Scientist: The target is a DUF2442 domain-containing protein from Cytophagales: MSTSQTSKKKFDPIDSMIFQEGLRIQKLFFDLDLDLMLVVLNNKKVLKESISKFRLLKGATLEQLEQYKISRTGVHWPALDEDLSLRGFLKTAMLSSVHQENVVA

The starting design is a 67-residue minibinder: QELEELFSEELLEAAAENPEDFFDNFDLNNPVHRVLFLILLRILYGFDGPESGSPFAREMYREVFGQ

Here is the predicted structure of the unmutated complex.
């Protein structure tokens, strides 16, 4: 008999992707002129963010931005005291996609 | 048949207005959450419908839609 730890009502698809399938951040790239942060996932999908959206990254030098540490659930910059989550990046990507689906053809 | 049949303009507008509930408290019976879930499968795993997509994406689809 397979024992269920939780009901289906508590299923979290983001947790399944991160902890069951192993989706994670692999690398970040930055372009200060474009105000762009690229978040490359281990399945080669690329998510986009604006650097200036994050108050503690805004105004940082490229050298400071490159001093990040990746964890299972996100990325942090010890020197800048910023901590961003993969769930947050996925939310931004989903919102952008929702707006594209809402465009009348 | 197609994912487009699951997307109404009202559901897409609701999803754009407040996705936080999806991320904090996913509900299999919430039609807005189901749309957001499918969009997430599309952008992360290339999910194109229940007859295609990666094995993991199809398994996730079955978890939400019950096959």
């Amino acid at each position: 008999m397979s024992t269920s730890q939780t009901s289906k009502k508590k299923f979290d698809p983001i947790d399944s992707m991160i902890f069951q399938e192993g989706l994670r951040i692999q690398k970040l790239f930055f372009d200060l002129d474009l105000d762009l942060m690229l978040v490359v996932l281990n399945n080669k999908k690329v998510l986009k963010e604006s650097i200036s959206k994050f108050r503690l990254l805004k105004g940082a030098t490229l050298e400071q931005l490159e001093q990040y540490k990746i964890s299972r659930t996100g990325v942090h910059w010890p020197a800048l005291d910023e901590d961003l989550s993969l769930r947050g990046f996925l939310k931004t990507a989903m919102l952008s996609s929702v707006h594209q689906e809402n465009v009348v053809a | 048949q197609e994912l487009e049949e699951l997307f109404s303009e009202e559901l897409l507008e609701a999803a754009a207005e407040n996705p936080e509930d999806f991320f904090d408290n996913f509900d299999l019976n919430n039609p807005v959450h189901r749309v957001l879930f499918l969009i997430l499968l599309r952008i992360l795993y290339g999910f194109d419908g229940p007859e295609s997509g990666s094995p993991f994406a199809r398994e996730m689809y079955r978890e939400v839609f019950g096959q």

How does it sit?

Colleague: Its three helices and a loop meet two target stretches, roughly F11 to E21 and R87 to N102. The contacts are mostly hydrophobic, with salt bridges to target K91 and E101. Structures and outcomes alike are computed, with effects judged from predicted interfaces and nothing measured in a lab.

Scientist: Take the binder mutations P19I and E63I. P19 rests against target K91 and L95, and E63 against target F11.

Colleague: Predicted binding is stronger, so this becomes the running best. I19 reaches target M94, L95 and V98, while I63 stays on F11. Both plausibly suit these nonpolar partners, though their contributions can't be separated.

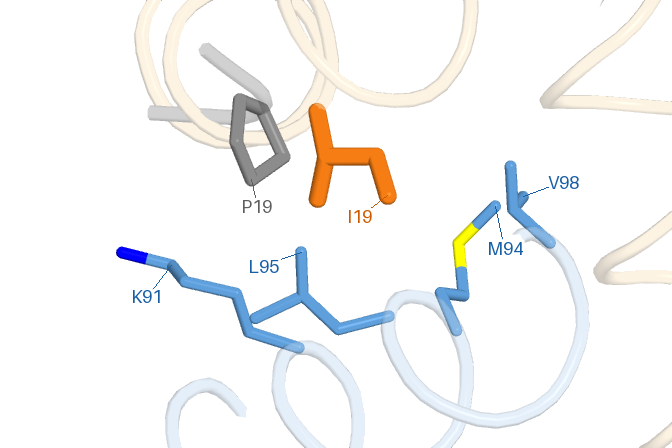
P19I beside target K91, M94, L95 and V98, with the old side chain gray, the new one orange and target residues blue. The close-ups each come from a single predicted structure, whose polar contacts are dashed; some don't hold up in repeat predictions, and the text doesn't count them.

Scientist: What about I19A, I43E and I63A? Besides those two new isoleucines, this replaces one touching target M94 and S97.

Colleague: That design is a poorer predicted binder. A19 keeps only target L95, A63 still meets F11, and E43 turns to a salt bridge and backbone hydrogen bond with K45. These apparently don't repay the lost hydrophobic surface.

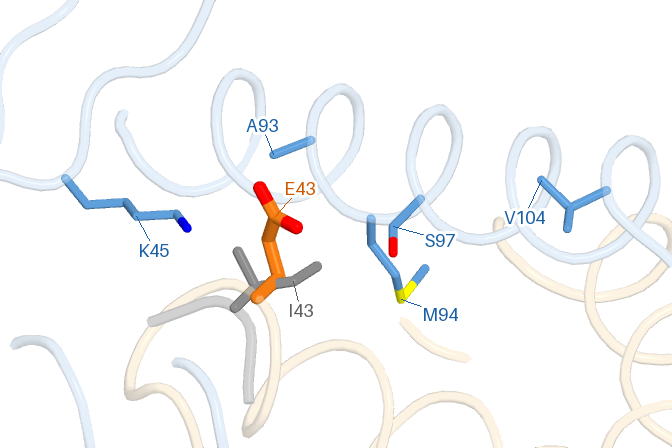
I43E with target K45, A93, M94, S97 and V104.

Scientist: And F26L with L44E? F26 lies on target F11 and P13, its backbone bonding to K10. L44 contacts target M17 and L90, its backbone bonding to N43.

Colleague: A large predicted loss, with no reliable placement of the binder. Putting a charge among hydrophobic residues may be costly, as may losing the ring.

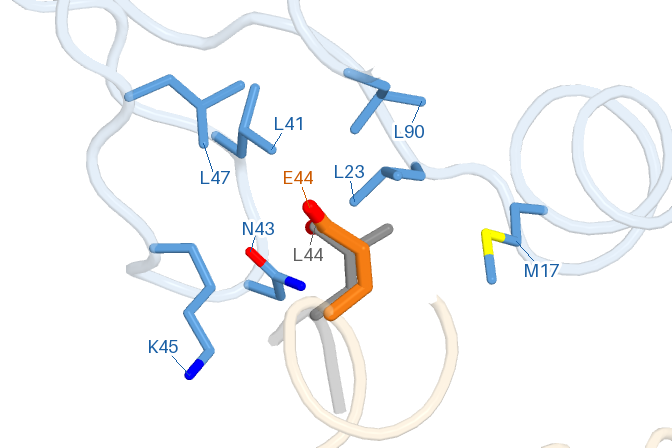
L44E with target M17, L23, L41, N43, K45, L47 and L90.

Scientist: Suppose F26 grows instead, with F26W and Y45W. Y45 touches target M17 and E21.

Colleague: Predicted binding is weaker. W26 keeps target F11 and P13 but loses the hydrogen bond, and W45 trades E21 for L23. Binder L40 and M60 also lose contacts, suggesting that the bigger rings disturb the fit.

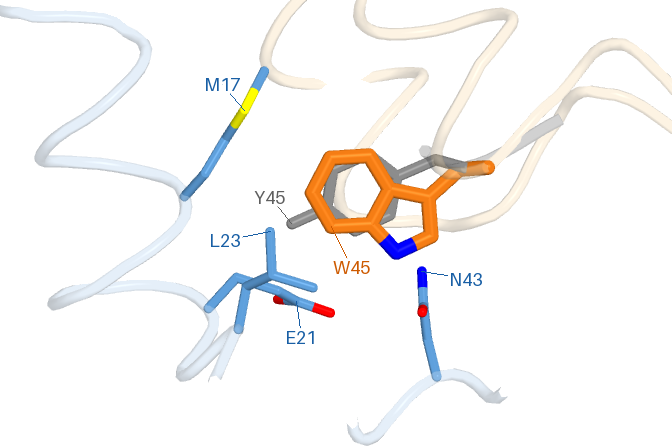
Y45W with target M17, E21, L23 and N43.

Scientist: L36F and L41P are in helix 2, where L36 meets target M94 and L41 only grazes M17.

Colleague: The pair is predicted to be strongly deleterious, and the complex is too uncertain to read. Proline lacks the backbone NH that a helix needs, making it the likelier cause, though F36 isn't cleared.

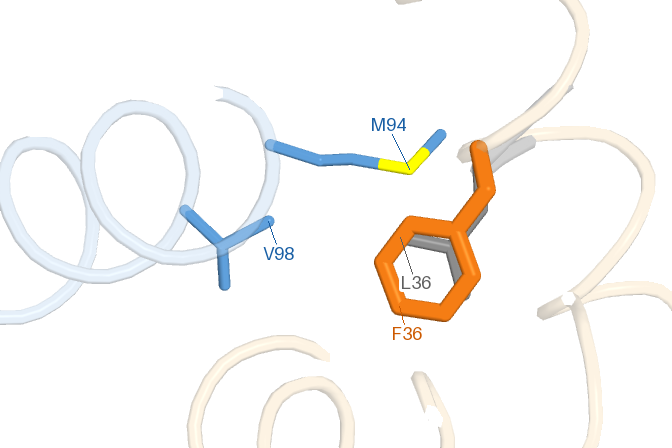
L36F with target M94 and V98.

Scientist: How about A16K and E20D? A16 brushes target V98, and E20 forms a salt bridge with K91.

Colleague: Together they're predicted to be neutral, and neither is kept. K16 reaches target V98 and N102, and D20 preserves the bridge. Extra contacts needn't bring a gain.

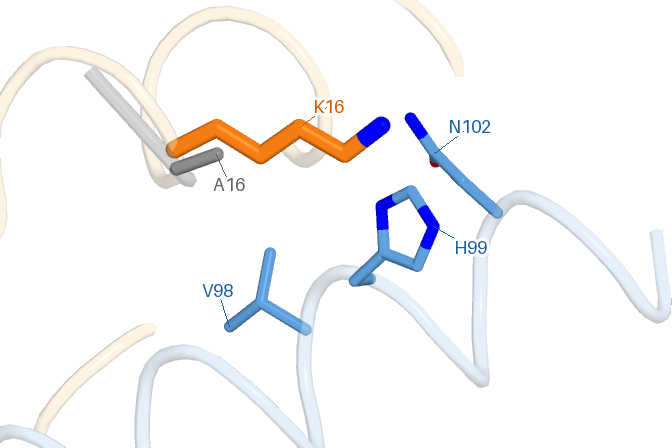
A16K with target V98, H99 and N102.

Scientist: Consider F23L with L44W. F23 contacts target I14, L90, K91 and M94, with a backbone hydrogen bond to R87. L44 sits on target M17 and L90.

Colleague: It's a predicted loss. Binder L23 gives up target L90. W44 adds target K45, L47, A93 and M94 but loses the backbone bond to N43, perhaps because it is too bulky to sit as leucine does.

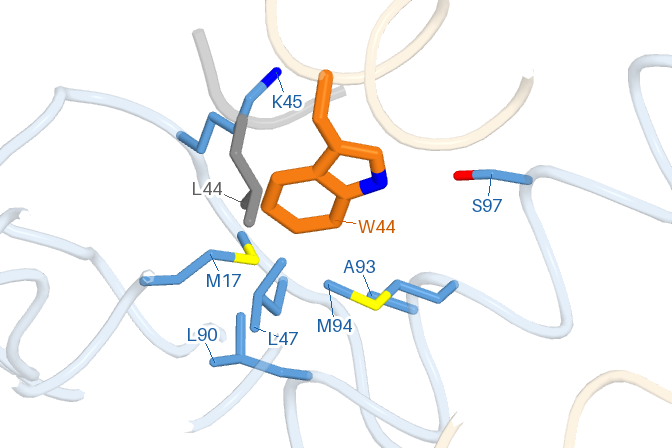
L44W with target M17, K45, L47, L90, A93, M94 and S97.

Scientist: What if F23L, at that same spot, comes with E20D at the bridge to target K91?

Colleague: This is a better predicted binder and the new running best. D20 keeps the bridge, and binder L23 retains only target K91 and the R87 bond. Binder I19, L40 and I43 gain contacts, so the smaller residues may let their neighbors settle closer. It also points to W44 as the previous design's problem.

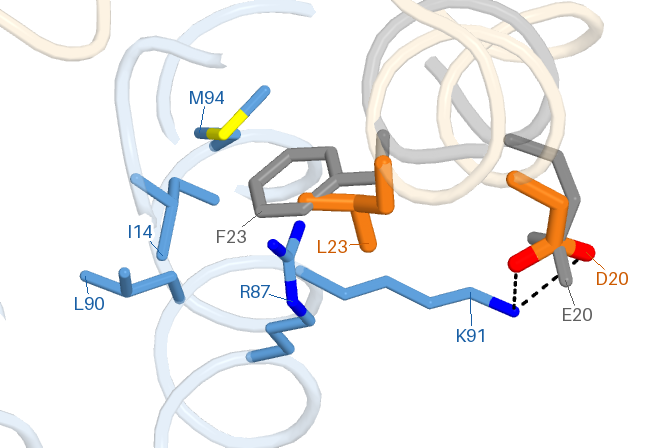
F23L and E20D with target I14, R87, L90, K91 and M94.

Scientist: E9R, A14E and D48K all replace residues with no lasting target contact. What happens?

Colleague: A predicted gain, and all three join the running best. The new residues make no lasting contact either, so the interface doesn't explain it.

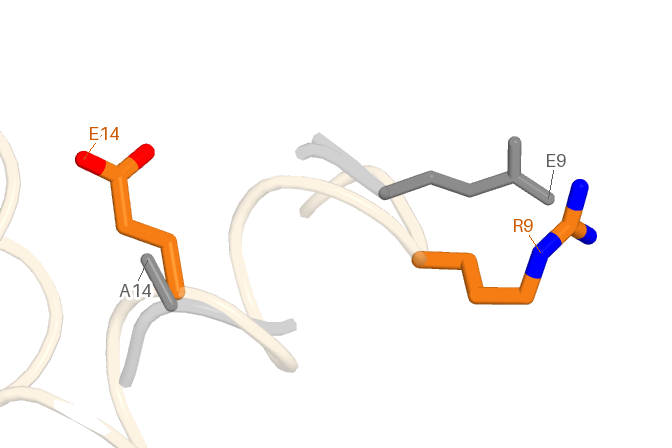
E9R and A14E, with no target residue close enough to draw.

Scientist: N30K and H33F also change positions with no stable hold on the target.

Colleague: Here predicted binding is weaker. Neither new residue engages the target, and binder F56 loses target Q20. Any effect is presumably indirect.

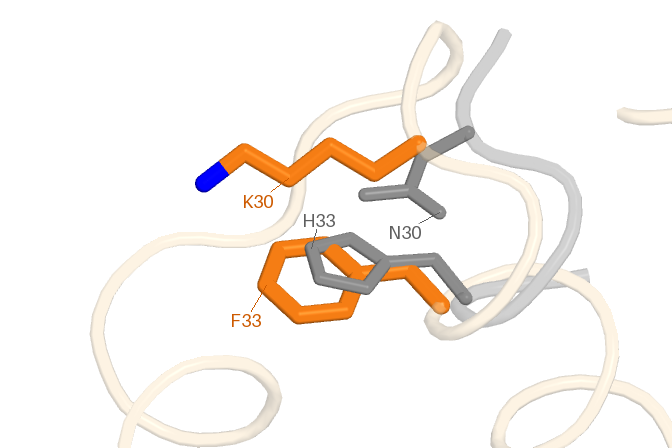
N30K and H33F, with no target residue close enough to draw.

Scientist: And L23I with F56N? Binder L23 meets target R87 and K91, while F56 covers target S16, M17, Q20 and E21.

Colleague: That's a much poorer predicted binder. I23 keeps both partners, but N56 scarcely reaches target E21. Losing the ring's broad contact is the likelier reason.

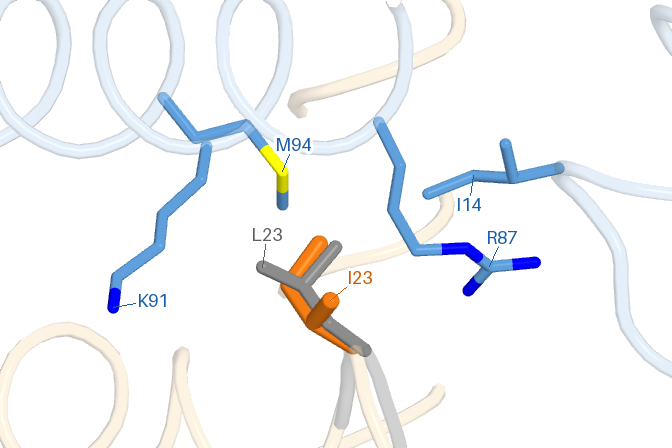
L23I with target I14, R87, K91 and M94.

Scientist: What about L3E and I63E? L3 skims target S97 and V98, and I63 rests on F11.

Colleague: They're predicted to be deleterious. E3 has no persistent contact, while E63 still touches target F11. A nonpolar partner may suit that ring better, although L3E could contribute.

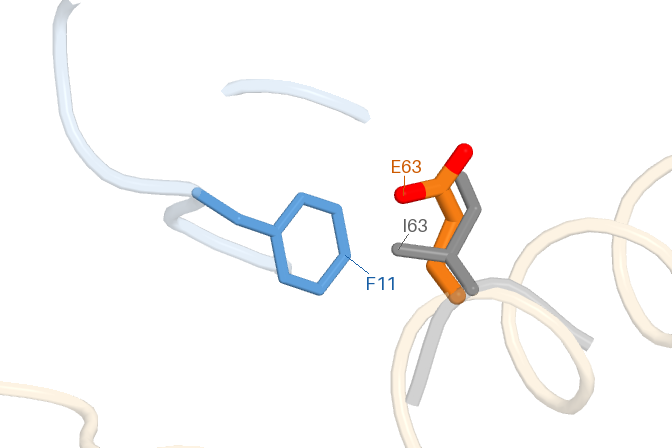
I63E with target F11.

Scientist: Take F26Q and M60P. Both original residues contact target F11 and P13, and M60 also reaches M17.

Colleague: Predicted binding is far weaker. Q26 shifts to target D12 and P13, and P60 keeps only F11. Binder F56 loses most of its partners too, which suggests that proline distorts helix 3.

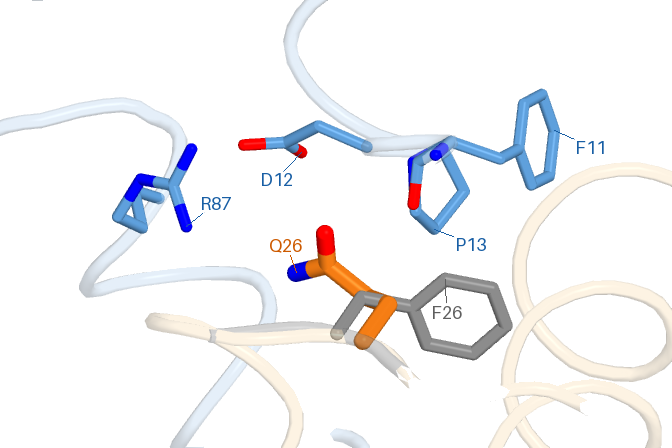
F26Q with target F11, D12, P13 and R87.

Scientist: Suppose the non-contacting pair N30K and H33F comes with E59R. E59 lightly touches target Q20.

Colleague: A predicted loss. None of the three holds the target, and binder F56 again loses Q20. The pair fares similarly alone, so this says little about R59.

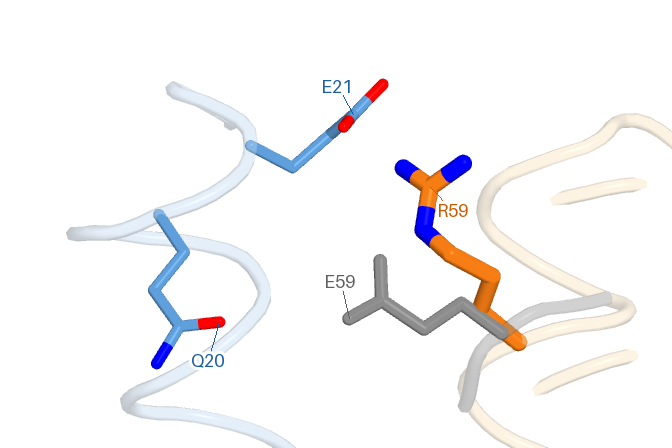
E59R with target Q20 and E21.

Scientist: How about L40M and I43L? L40 sits among target I14, M17, L90 and M94, and I43 against A93 and M94.

Colleague: The design is a poorer predicted binder. M40 swaps target L90 for P13, and L43 loses M94. Both remain hydrophobic, so shape probably matters here too.

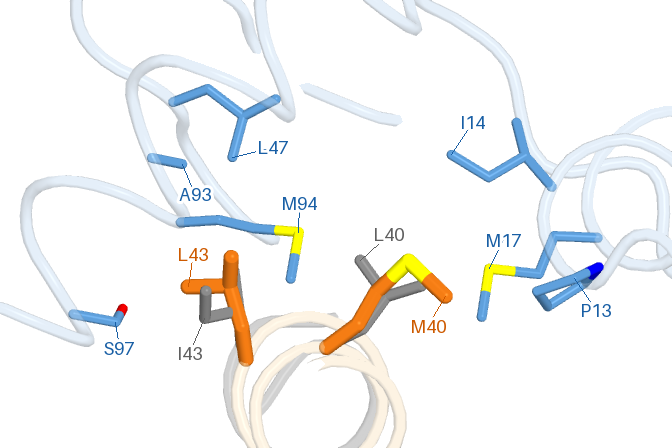
L40M and I43L with target P13, I14, M17, L47, A93, M94 and S97.

Scientist: And L40V in that pocket, with A16W? A16 only just reaches target L95, V98 and H99.

Colleague: Predicted binding is weaker. W16 lies against target L95 and V98, but V40 loses I14 and binder L44 loses M17. Valine may underfill the pocket, though W16's part is unknown.

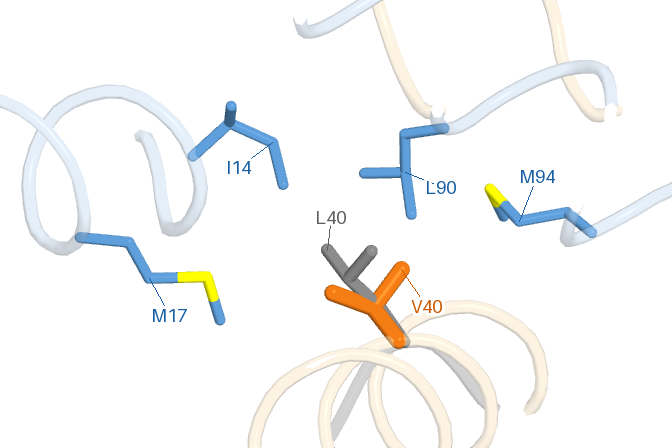
L40V with target I14, M17, L90 and M94.

Scientist: Consider F26S, I39R and F56W. F26 rests on target F11 and P13, I39 on M94, and F56 on S16, M17, Q20 and E21.

Colleague: That's predicted to be highly deleterious. S26 hardly meets the target, R39 leaves M94 to hydrogen-bond with S97, and W56 loses Q20. Packing suffers at each site, so any could be responsible.

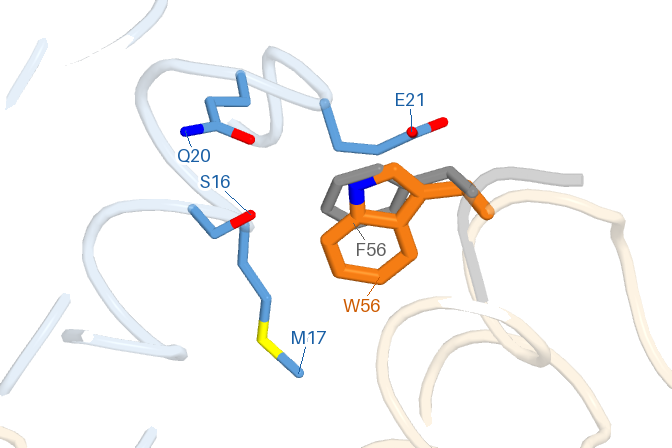
F56W with target S16, M17, Q20 and E21.

Scientist: F56Y adds just a hydroxyl to that ring. What happens alongside E59Q, where E59 grazes target Q20?

Colleague: A large predicted loss. Y56 hydrogen-bonds to target S16 and keeps M17 and E21, but loses Q20, and Q59 has no lasting contact. The hydroxyl may displace the ring, though Q59 could share the blame.

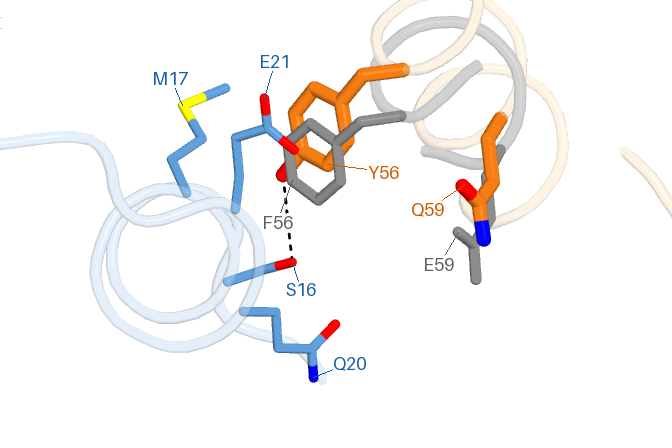
F56Y and E59Q with target S16, M17, Q20 and E21.

Scientist: And L3T, D20E and F56L? L3 brushes target S97 and V98, D20 pairs with K91, and F56 spans the same patch as before.

Colleague: Predicted binding is much weaker. T3 loses its light contact, E20 keeps the salt bridge, and L56 touches only target E21. Leucine probably can't cover the patch as phenylalanine does.

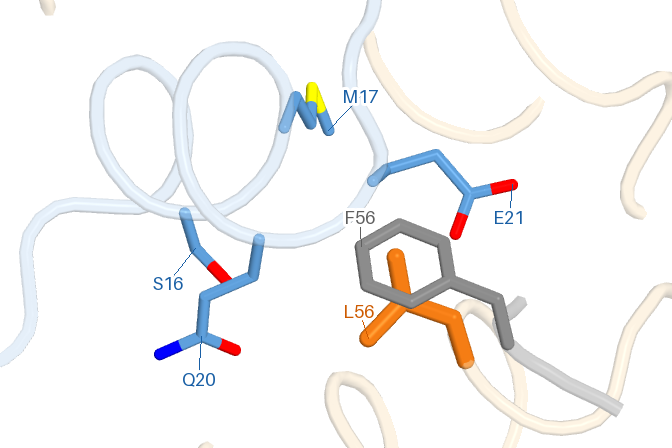
F56L with target S16, M17, Q20 and E21.

Scientist: Which design comes out best overall?

Colleague: The one carrying E9R, A14E, P19I, E20D, F23L, D48K and E63I. It is a far better predicted binder than the start, with a confidently modelled interface: QELEELFSRELLEEAAENIDDFLDNFDLNNPVHRVLFLILLRILYGFKGPESGSPFAREMYRIVFGQ

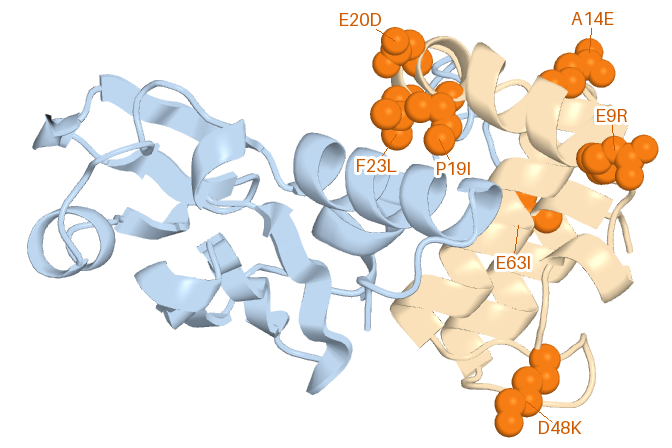
The final complex, with the target pale blue, the binder pale orange and side chains that differ from the start as orange spheres.

Scientist: So what does this target want from a binder?

Colleague: The predictions favor closely fitted hydrophobic side chains. Binder I19, L36, I39, L40, I43 and L44 cover the surface around target M17, L90, M94 and L95. Binder F26, M60 and I63 gather around target F11. Phenylalanine looks best at 26 and at 56, opposite target S16, M17, Q20 and E21, although every replacement comes with other mutations. An acidic residue at 20 pairs with target K91, and leucine at 23 is favored together with D20.

The predictions argue against prolines within helices, charges in place of interface hydrophobics, and enlarging well-seated side chains to tryptophan. They also discourage giving up snug packing for a new hydrogen bond or salt bridge.